Biochemist: The target is a bacterial DUF4262 domain-containing protein: MREVNMNSTNKAYYQKVRNKVEKYEYTIMSVVSNYPRSEDHAAYCYTIGLSNYGLPEVMLADCDVGDIIKIADLLTGSKPLSQLRVGDVIHLDCGAFKSIELLNGVKEQLTEQAREYFKMFRPDSPDFELVYMGKADELGLYPDEKVFEETEVVKQVFFKVNAARLAMSETTTIQ

The starting design, our first reference, is a 63-residue minibinder: MKKTAVEIAINSPPEDEEEALEIVEDKLGDFSEEIAELLKKKLKNNEYEIDFDDDNIYIIFVI

Folding the sequences together gives this model.
Amino acid sequence: MREVNMNSTNKAYYQKVRNKVEKYEYTIMSVVSNYPRSEDHAAYCYTIGLSNYGLPEVMLADCDVGDIIKIADLLTGSKPLSQLRVGDVIHLDCGAFKSIELLNGVKEQLTEQAREYFKMFRPDSPDFELVYMGKADELGLYPDEKVFEETEVVKQVFFKVNAARLAMSETTTIQ
Amino acid sequence: MKKTAVEIAINSPPEDEEEALEIVEDKLGDFSEEIAELLKKKLKNNEYEIDFDDDNIYIIFVI
């Protein structure tokens, strides 16, 4: 069937994704953009498969594959977490990570491969949940607890910064 | 040691597999130096699964 060639190619790819999820418990999807240095898109990665264990899928900007693998391995390891809620903190040798609520629309706009995977192979399952895993800096601050720099606009694509609290502190000191 | 699969999706339609692999290798620079070197080695050793369509390149590495 002529029209099916394109659909068969996509199906063949997602069958490979399914095989990896089944064999390795999850897979890491890294999304690399051909966009110019545009304001609306950044390199990022997320998991496919944690939902099979009753956990949210996790997402990180800047495509630190090593960090997301360690998080996913902990979540699915010999003593897996029963849940991962917004605000929960995971401590790993590579750092501390907080689960952060994503902005509306991120899941629908940035997780095409996960959405296609679940539509294709888990159509009767509840929709997957997704959280951002923000890494603490050297001061112990998570990305949503810092005033963003103008050069860090990408972080406001994924999650809301708690700038109101920090701005209140700065206003009291300066003003 | 536990292995995992890393999937890379690139929104760039190639003309053929040779171009797809060239685009993949170029985009590995978006990863950390350590990961980029690992994945470049996988490319050189033919340790990957690649697909593409009119919109995207999809490549899978097991690391």

Where do they meet?

Structural biologist: The binder's first strand pairs with the target strand running from T27 to V32. On one side lie target Y13, K16, K20 and Y24; on the other, target V65 and I69. Every structure and binding effect here is computed, not measured.

Biochemist: On that first strand, binder A5 rests against target K20 and bonds through its backbone to T27 and I28, while binder I10 grazes target V32 and N34. Is A5->G + I10->Y likely to gain or lose affinity?

Structural biologist: Likely to lose a great deal. No reliable bound arrangement emerges. Glycine may loosen the pairing strand, or tyrosine may crowd its far end.

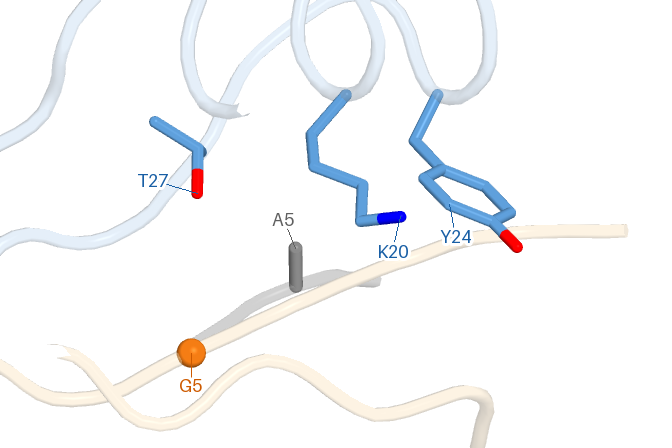
A5->G overlaid on the reference pose near target K20, Y24 and T27, with the old side chain gray, the new orange and target residues blue. Only one of the repeated predictions is pictured each time, with dashes for its possible hydrogen bonds; the text goes by what most predictions agree on, which may be fewer bonds.

Biochemist: In the binder's first helix, K27 touches target V32 and hydrogen-bonds to S33 and N34. Its terminal I63 meets target I69. Your verdict on K27->R + I63->A: help, hindrance or neither?

Structural biologist: A major predicted hindrance, with no trustworthy placement. Alanine may sacrifice hydrophobic contact with target I69, but this mutant cannot separate the mutations.

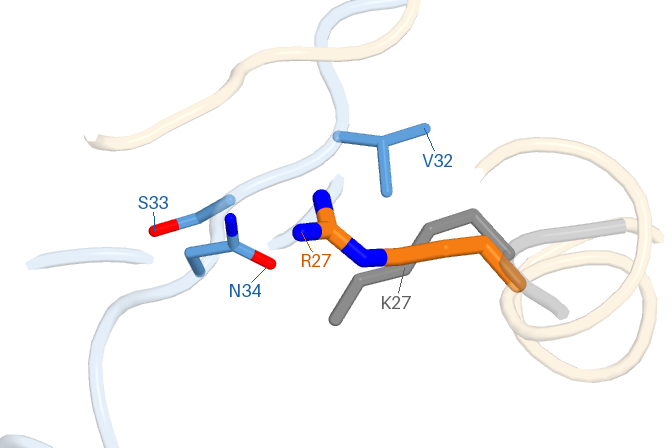
K27->R overlaid on the reference pose beside target V32, S33 and N34.

Biochemist: Binder A9 pairs backbones with target S30 and V32, and binder E49, in the second strand, forms a salt bridge with target K20. Is A9->N + E49->Q likely to harm binding?

Structural biologist: Yes, likely very harmful. The docking becomes uncertain. Asparagine may fit the paired strand poorly, and glutamine removes a charge; either could matter.

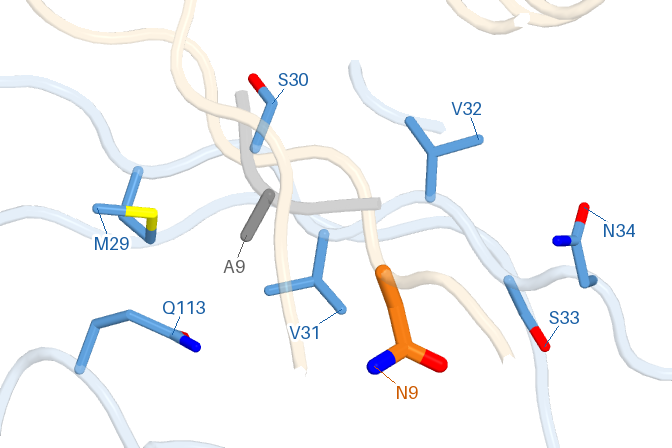
A9->N overlaid on the reference pose along target M29 to N34.

Biochemist: The binder's second-strand D51 pairs with the charge of target K16, and its I63 meets target I69. Is D51->E + I63->P harmful or helpful to the complex?

Structural biologist: Very harmful, by prediction, leaving no dependable contacts to inspect. Glutamate pushes the charge farther out, while proline may distort the end of the third strand.

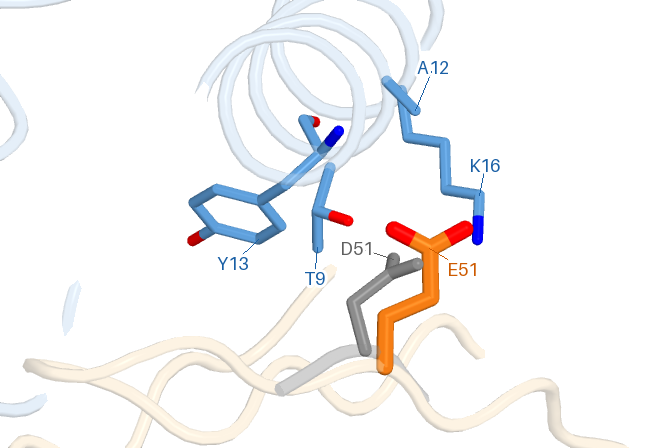
D51->E overlaid on the reference pose near target Y13 and K16.

Biochemist: Binder E7, mid-strand, hydrogen-bonds to target Y13 and T27 and lies along T27 to M29. The binder's helical D30 only skims target V32. True or false: E7->D + D30->N strengthens binding.

Structural biologist: False; predicted binding is essentially unchanged, so the reference stays. Binder D7 loses the bond to target Y13 but keeps the one to T27, and binder N30 remains peripheral. Preserved backbone pairing with target I28 and S30 may explain the tolerance.

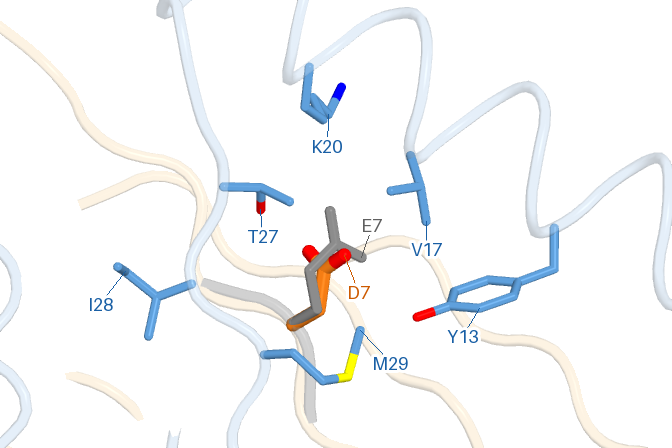
E7->D among target Y13, T27, I28 and M29.

Biochemist: Binder I10 hardly reaches target V32 and N34, and binder D53, in the second strand, brushes target M6, T9 and N10. Should I10->E + D53->E gain or lose affinity?

Structural biologist: It is likely to lose affinity. Binder E10 settles against target V32, and binder E53 against target N10, K11, Y13 and Y14. However, hydrogen bonds to target S33 and N34 disappear elsewhere, which may outweigh those gains.

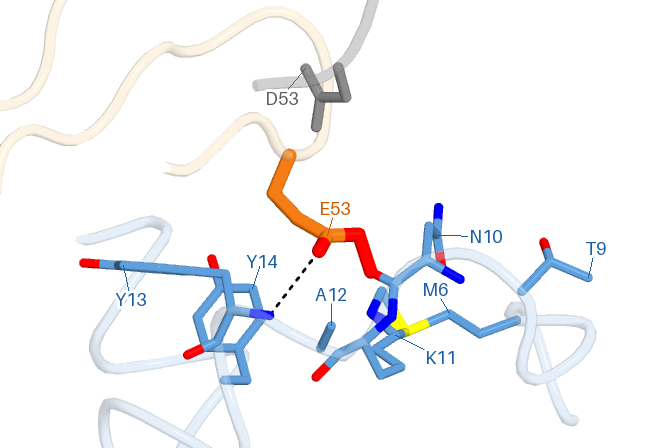
D53->E beside target N10, K11, Y13 and Y14.

Biochemist: Binder E7 bonds to target Y13 and T27, and the binder's loop residue F31 covers target S30, V32 and V65. Is E7->L + F31->L a help, a hindrance or neither?

Structural biologist: Neither, really, in the prediction. Binder L7 keeps the backbone pairing and reaches target V17, while binder L31 makes only glancing contact. Nonpolar packing may compensate for the lost hydrogen bonds. The reference stands.

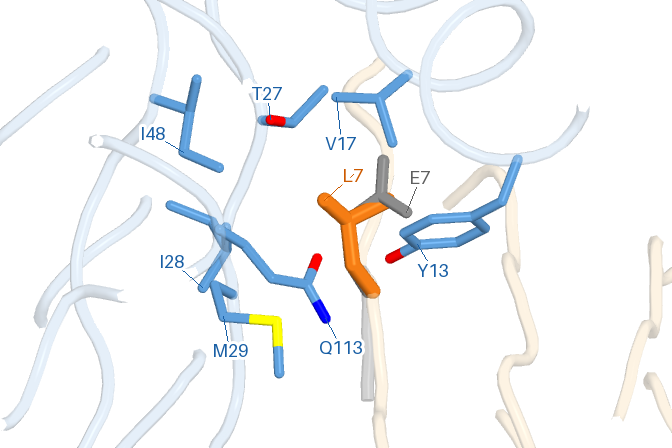
E7->L among target Y13, V17, T27 and M29.

Biochemist: Binder E7 also lies against target M29, and binder V62, in the third strand, leans on target Y24. Is E7->F + V62->T likely to be harmful?

Structural biologist: Yes, likely severely so. No convincing complex forms in the model. The ring may be too bulky, or threonine too polar for target Y24.

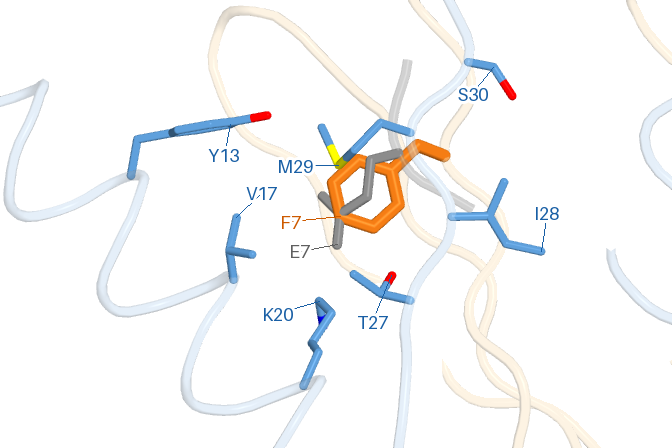
E7->F near target Y13, V17, K20 and M29.

Biochemist: At the entrance to the first strand, binder K3 touches target Y24, and binder T4 touches target Y26 and I69. Is K3->E + T4->I harmful or helpful?

Structural biologist: Predicted to be very harmful, with the binder's position unresolved. The charge reversal might repel target E25, but there are no reliable contacts to confirm that or to clear isoleucine.

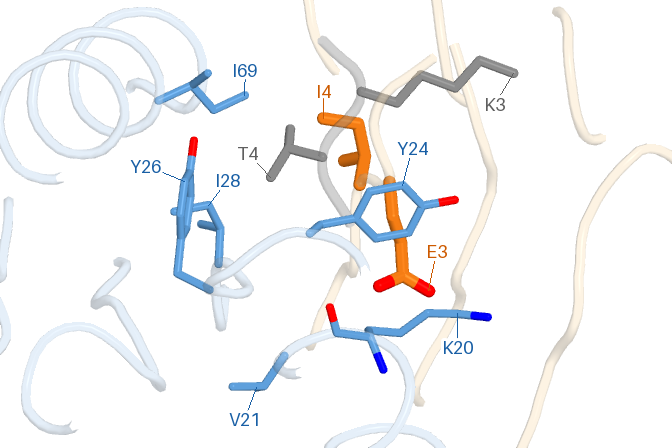
K3->E + T4->I overlaid on the reference pose near target Y24, Y26 and I69.

Biochemist: Binder I10 sits loosely by target V32 and N34, and binder E49 bridges to target K20. True or false: I10->L + E49->K strengthens binding.

Structural biologist: False; computed binding gets much weaker. Binder L10 stays marginal, and K49 finds no stable partner. The binder shifts, separating its V6 from target V65 and its E7 from target T27. That disturbed strand may be the cost, though either mutation could cause it.

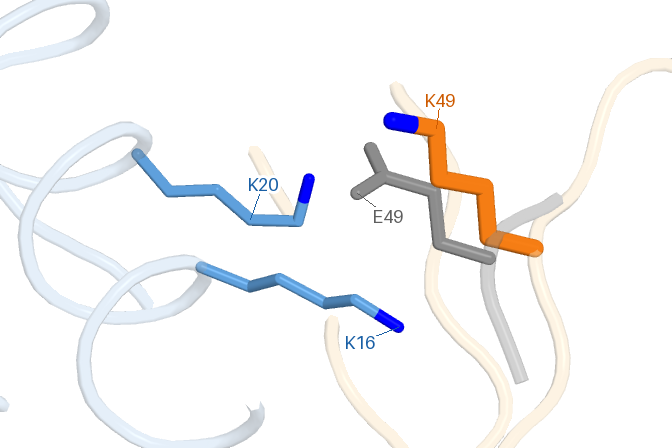
E49->K with target K16 and K20.

Biochemist: Binder K27 contacts target V32, S33 and N34, while binder D53 only brushes the target around T9. Is K27->R + D53->T likely to gain or lose affinity?

Structural biologist: Likely to gain, and this mutant becomes the reference. The binder repositions: its R27 hydrogen-bonds to target S30 and rests on A43, its T53 meets target Y13, and its V6 gains target I28. Arginine's reach and threonine's preference for strands may both contribute. Arginine's presence here also casts suspicion on I63->A in the earlier pairing.

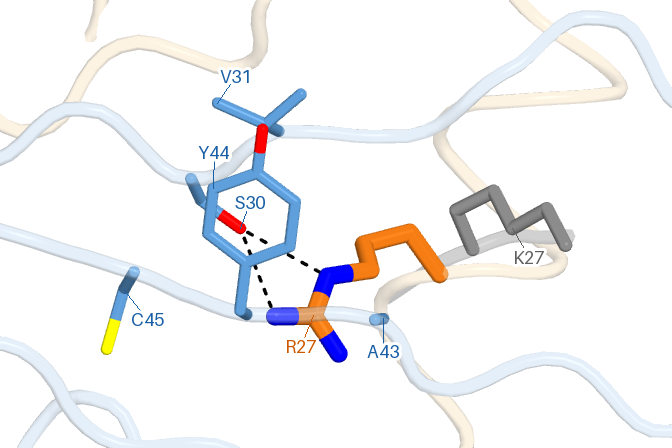
K27->R near target S30, A43 and Y44, with the previous binder overlaid on the new pose.

Biochemist: Binder V6 now nestles against target I28 and V65, and the binder's helical E19 skims target N34. What is your verdict on V6->K + E19->S?

Structural biologist: A large predicted hindrance. Binder K6 still touches target V65 and bonds to S30, but binder S19 has no lasting contact, and the pose moves, pulling binder I23 off target V32. A charge probably suits the hydrophobic patch at position 6 poorly.

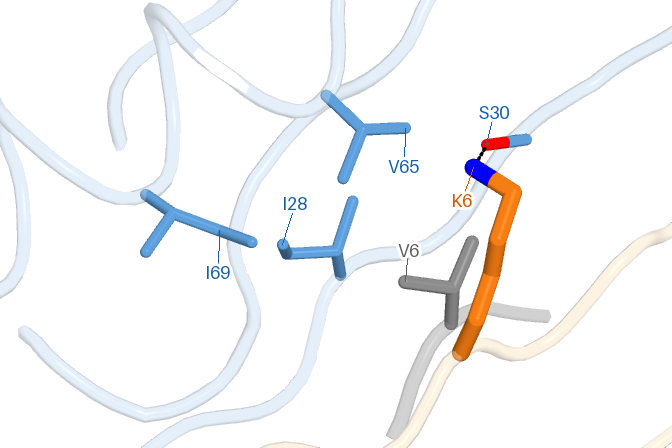
V6->K among target I28, S30, V65 and I69.

Biochemist: Take binder V6 on that same patch, with binder D51, which now touches target Y13 as well as K16. Is V6->F + D51->L likely to hurt?

Structural biologist: Yes, likely harmful. Binder F6 covers target I28, S30 and V65, and binder L51 touches target N5, S8, Y13 and K16. The added packing apparently cannot repay losing the salt bridge to target K16 and binder R27's bond to target S30.

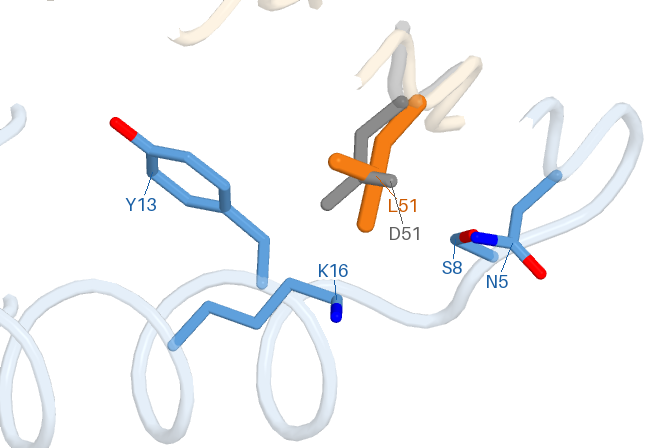
D51->L beside target N5, S8, Y13 and K16.

Biochemist: Binder A5 lies against target K20 and Y24 while pairing with the target strand, and binder E49 still bridges to target K20. Is A5->P + E49->K harmful or helpful?

Structural biologist: Helpful, the prediction says, and both mutations join the reference. Binder P5 preserves the backbone bonds and adds packing against target T27. Binder K49 has no steady partner, but binder E7 takes over the salt bridge to target K20. Proline can still accept backbone hydrogen bonds and may stiffen the strand where glycine would loosen it, though its effect is not isolated.

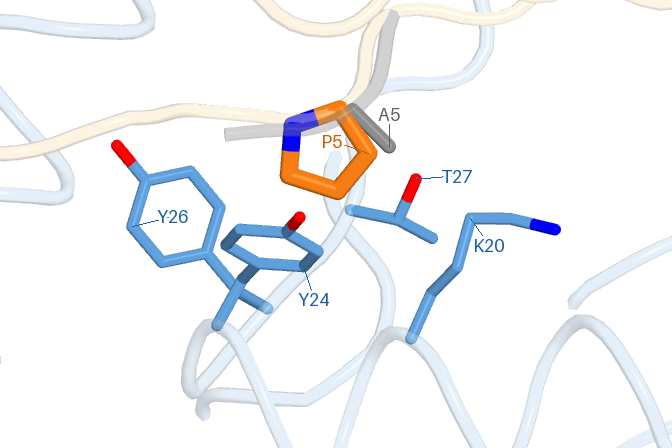
A5->P against target K20, Y24, Y26 and T27.

Biochemist: Binder D51 holds target Y13 and K16, while binder N56, in the third strand, grazes target E112 and Q113. True or false: D51->H + N56->H strengthens binding.

Structural biologist: False; modelled binding gets weaker. Binder H51 hydrogen-bonds to target N5 and S8, and binder H56 stays at the fringe. The salt bridges to target K16 and K20 both vanish, a plausible reason for the decline.

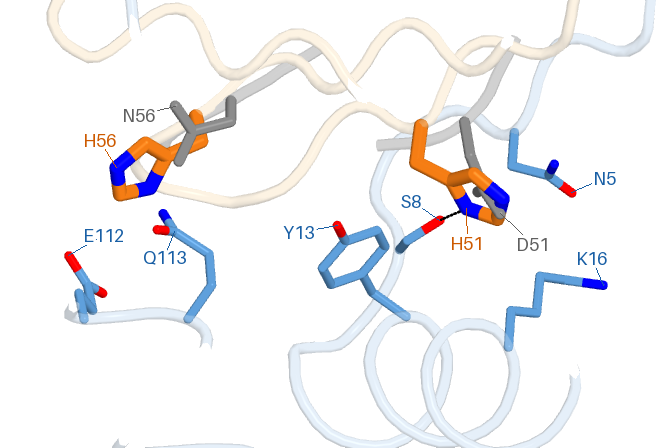
D51->H + N56->H with target N5, S8, K16, E112 and Q113.

Biochemist: Binder V6 contacts target I28 and V65, and nearby binder I8 scarcely reaches target S30 and V32. Would V6->I + I8->V gain or lose affinity?

Structural biologist: Likely neither; affinity probably holds, and the reference is unchanged. Binder I6 keeps target V65 but loses I28, while binder V8 picks up target V32. These branched hydrophobic residues all suit strands, which may make the exchange easy.

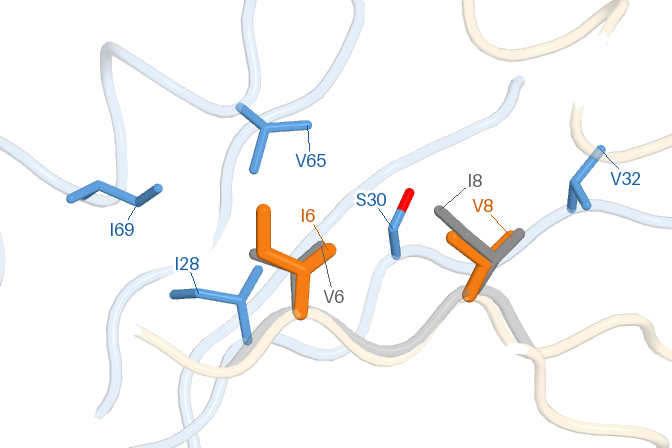
V6->I + I8->V near target I28, S30, V32 and V65.

Biochemist: Binder F31 now rests on target V65, and binder N56 remains barely within reach of target E112 and Q113. Is F31->Y + N56->L a help, a hindrance or neither?

Structural biologist: Neither, as computed, so it is not carried forward. Binder Y31 hydrogen-bonds to target S30 and touches V32, C63 and V65; binder L56 stays peripheral. Contacts lost elsewhere, with target Y13, V31 and D64, may cancel the gain.

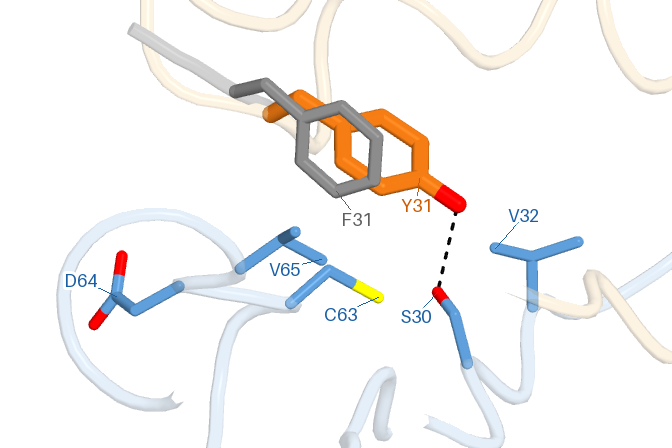
F31->Y among target S30, V32, C63 and V65.

Biochemist: Binder E7 engages target Y13, K20 and M29, and binder D51 engages target Y13 and K16. Is E7->I + D51->L likely to harm binding?

Structural biologist: Yes, likely harmful. Binder I7 retains the strand pairing and binder L51 touches target S8, Y13 and K16, but neither can form a salt bridge, and binder T53 loses its packing. Since leucine is tolerated at position 7 in the starting design, I suspect position 51, although the acid at 7 may matter more now.

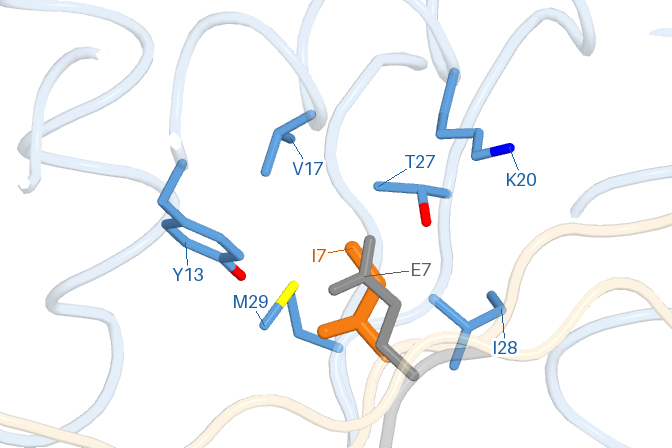
E7->I among target Y13, K20, I28 and M29.

Biochemist: Which design comes out best overall?

Structural biologist: The reference carrying A5->P + K27->R + E49->K + D53->T, which has a confidently modelled interface and is predicted to bind better than the start: MKKTPVEIAINSPPEDEEEALEIVEDRLGDFSEEIAELLKKKLKNNEYKIDFTDDNIYIIFVI

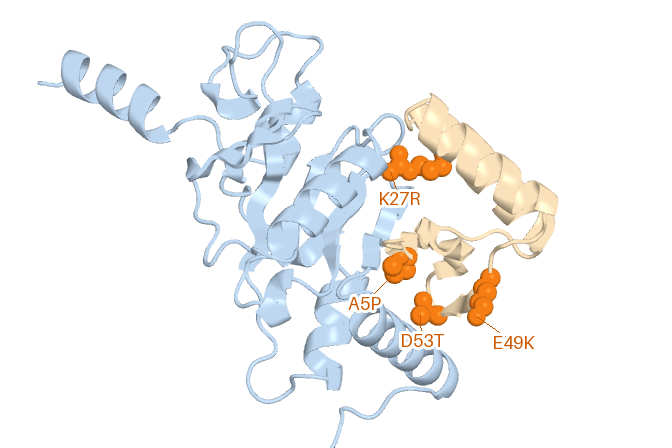
The whole final complex, target pale blue and binder pale orange, with side chains that differ from the start as orange spheres.

Biochemist: So what does this target want from a binder?

Structural biologist: The predictions favor a strand whose positions 5, 7 and 9 pair backbones with target I28, S30 and V32. On the binder, proline fits at 5, valine or isoleucine at 6, and alanine at 9. Position 7 accepts aspartate or leucine in the starting design, but in the best design its glutamate answers target K20, as binder D51 answers target K16.

Around that strand, they favor binder R27 reaching target S30 and A43, together with binder T53 against target Y13. Hydrophobic contacts complete the site: binder F31, or tyrosine, on target V65, binder V62 on target Y24, and binder I63 on target I69.

They disfavor mutants with glycine at binder position 5, or lysine or phenylalanine at 6. Every mutant replacing binder K3, T4, A9, I10, D51, V62 or I63 also fares worse, although paired mutations leave individual blame uncertain. Extra contacts alone do not promise better predicted binding, especially when they cost a salt bridge or an existing hydrogen bond.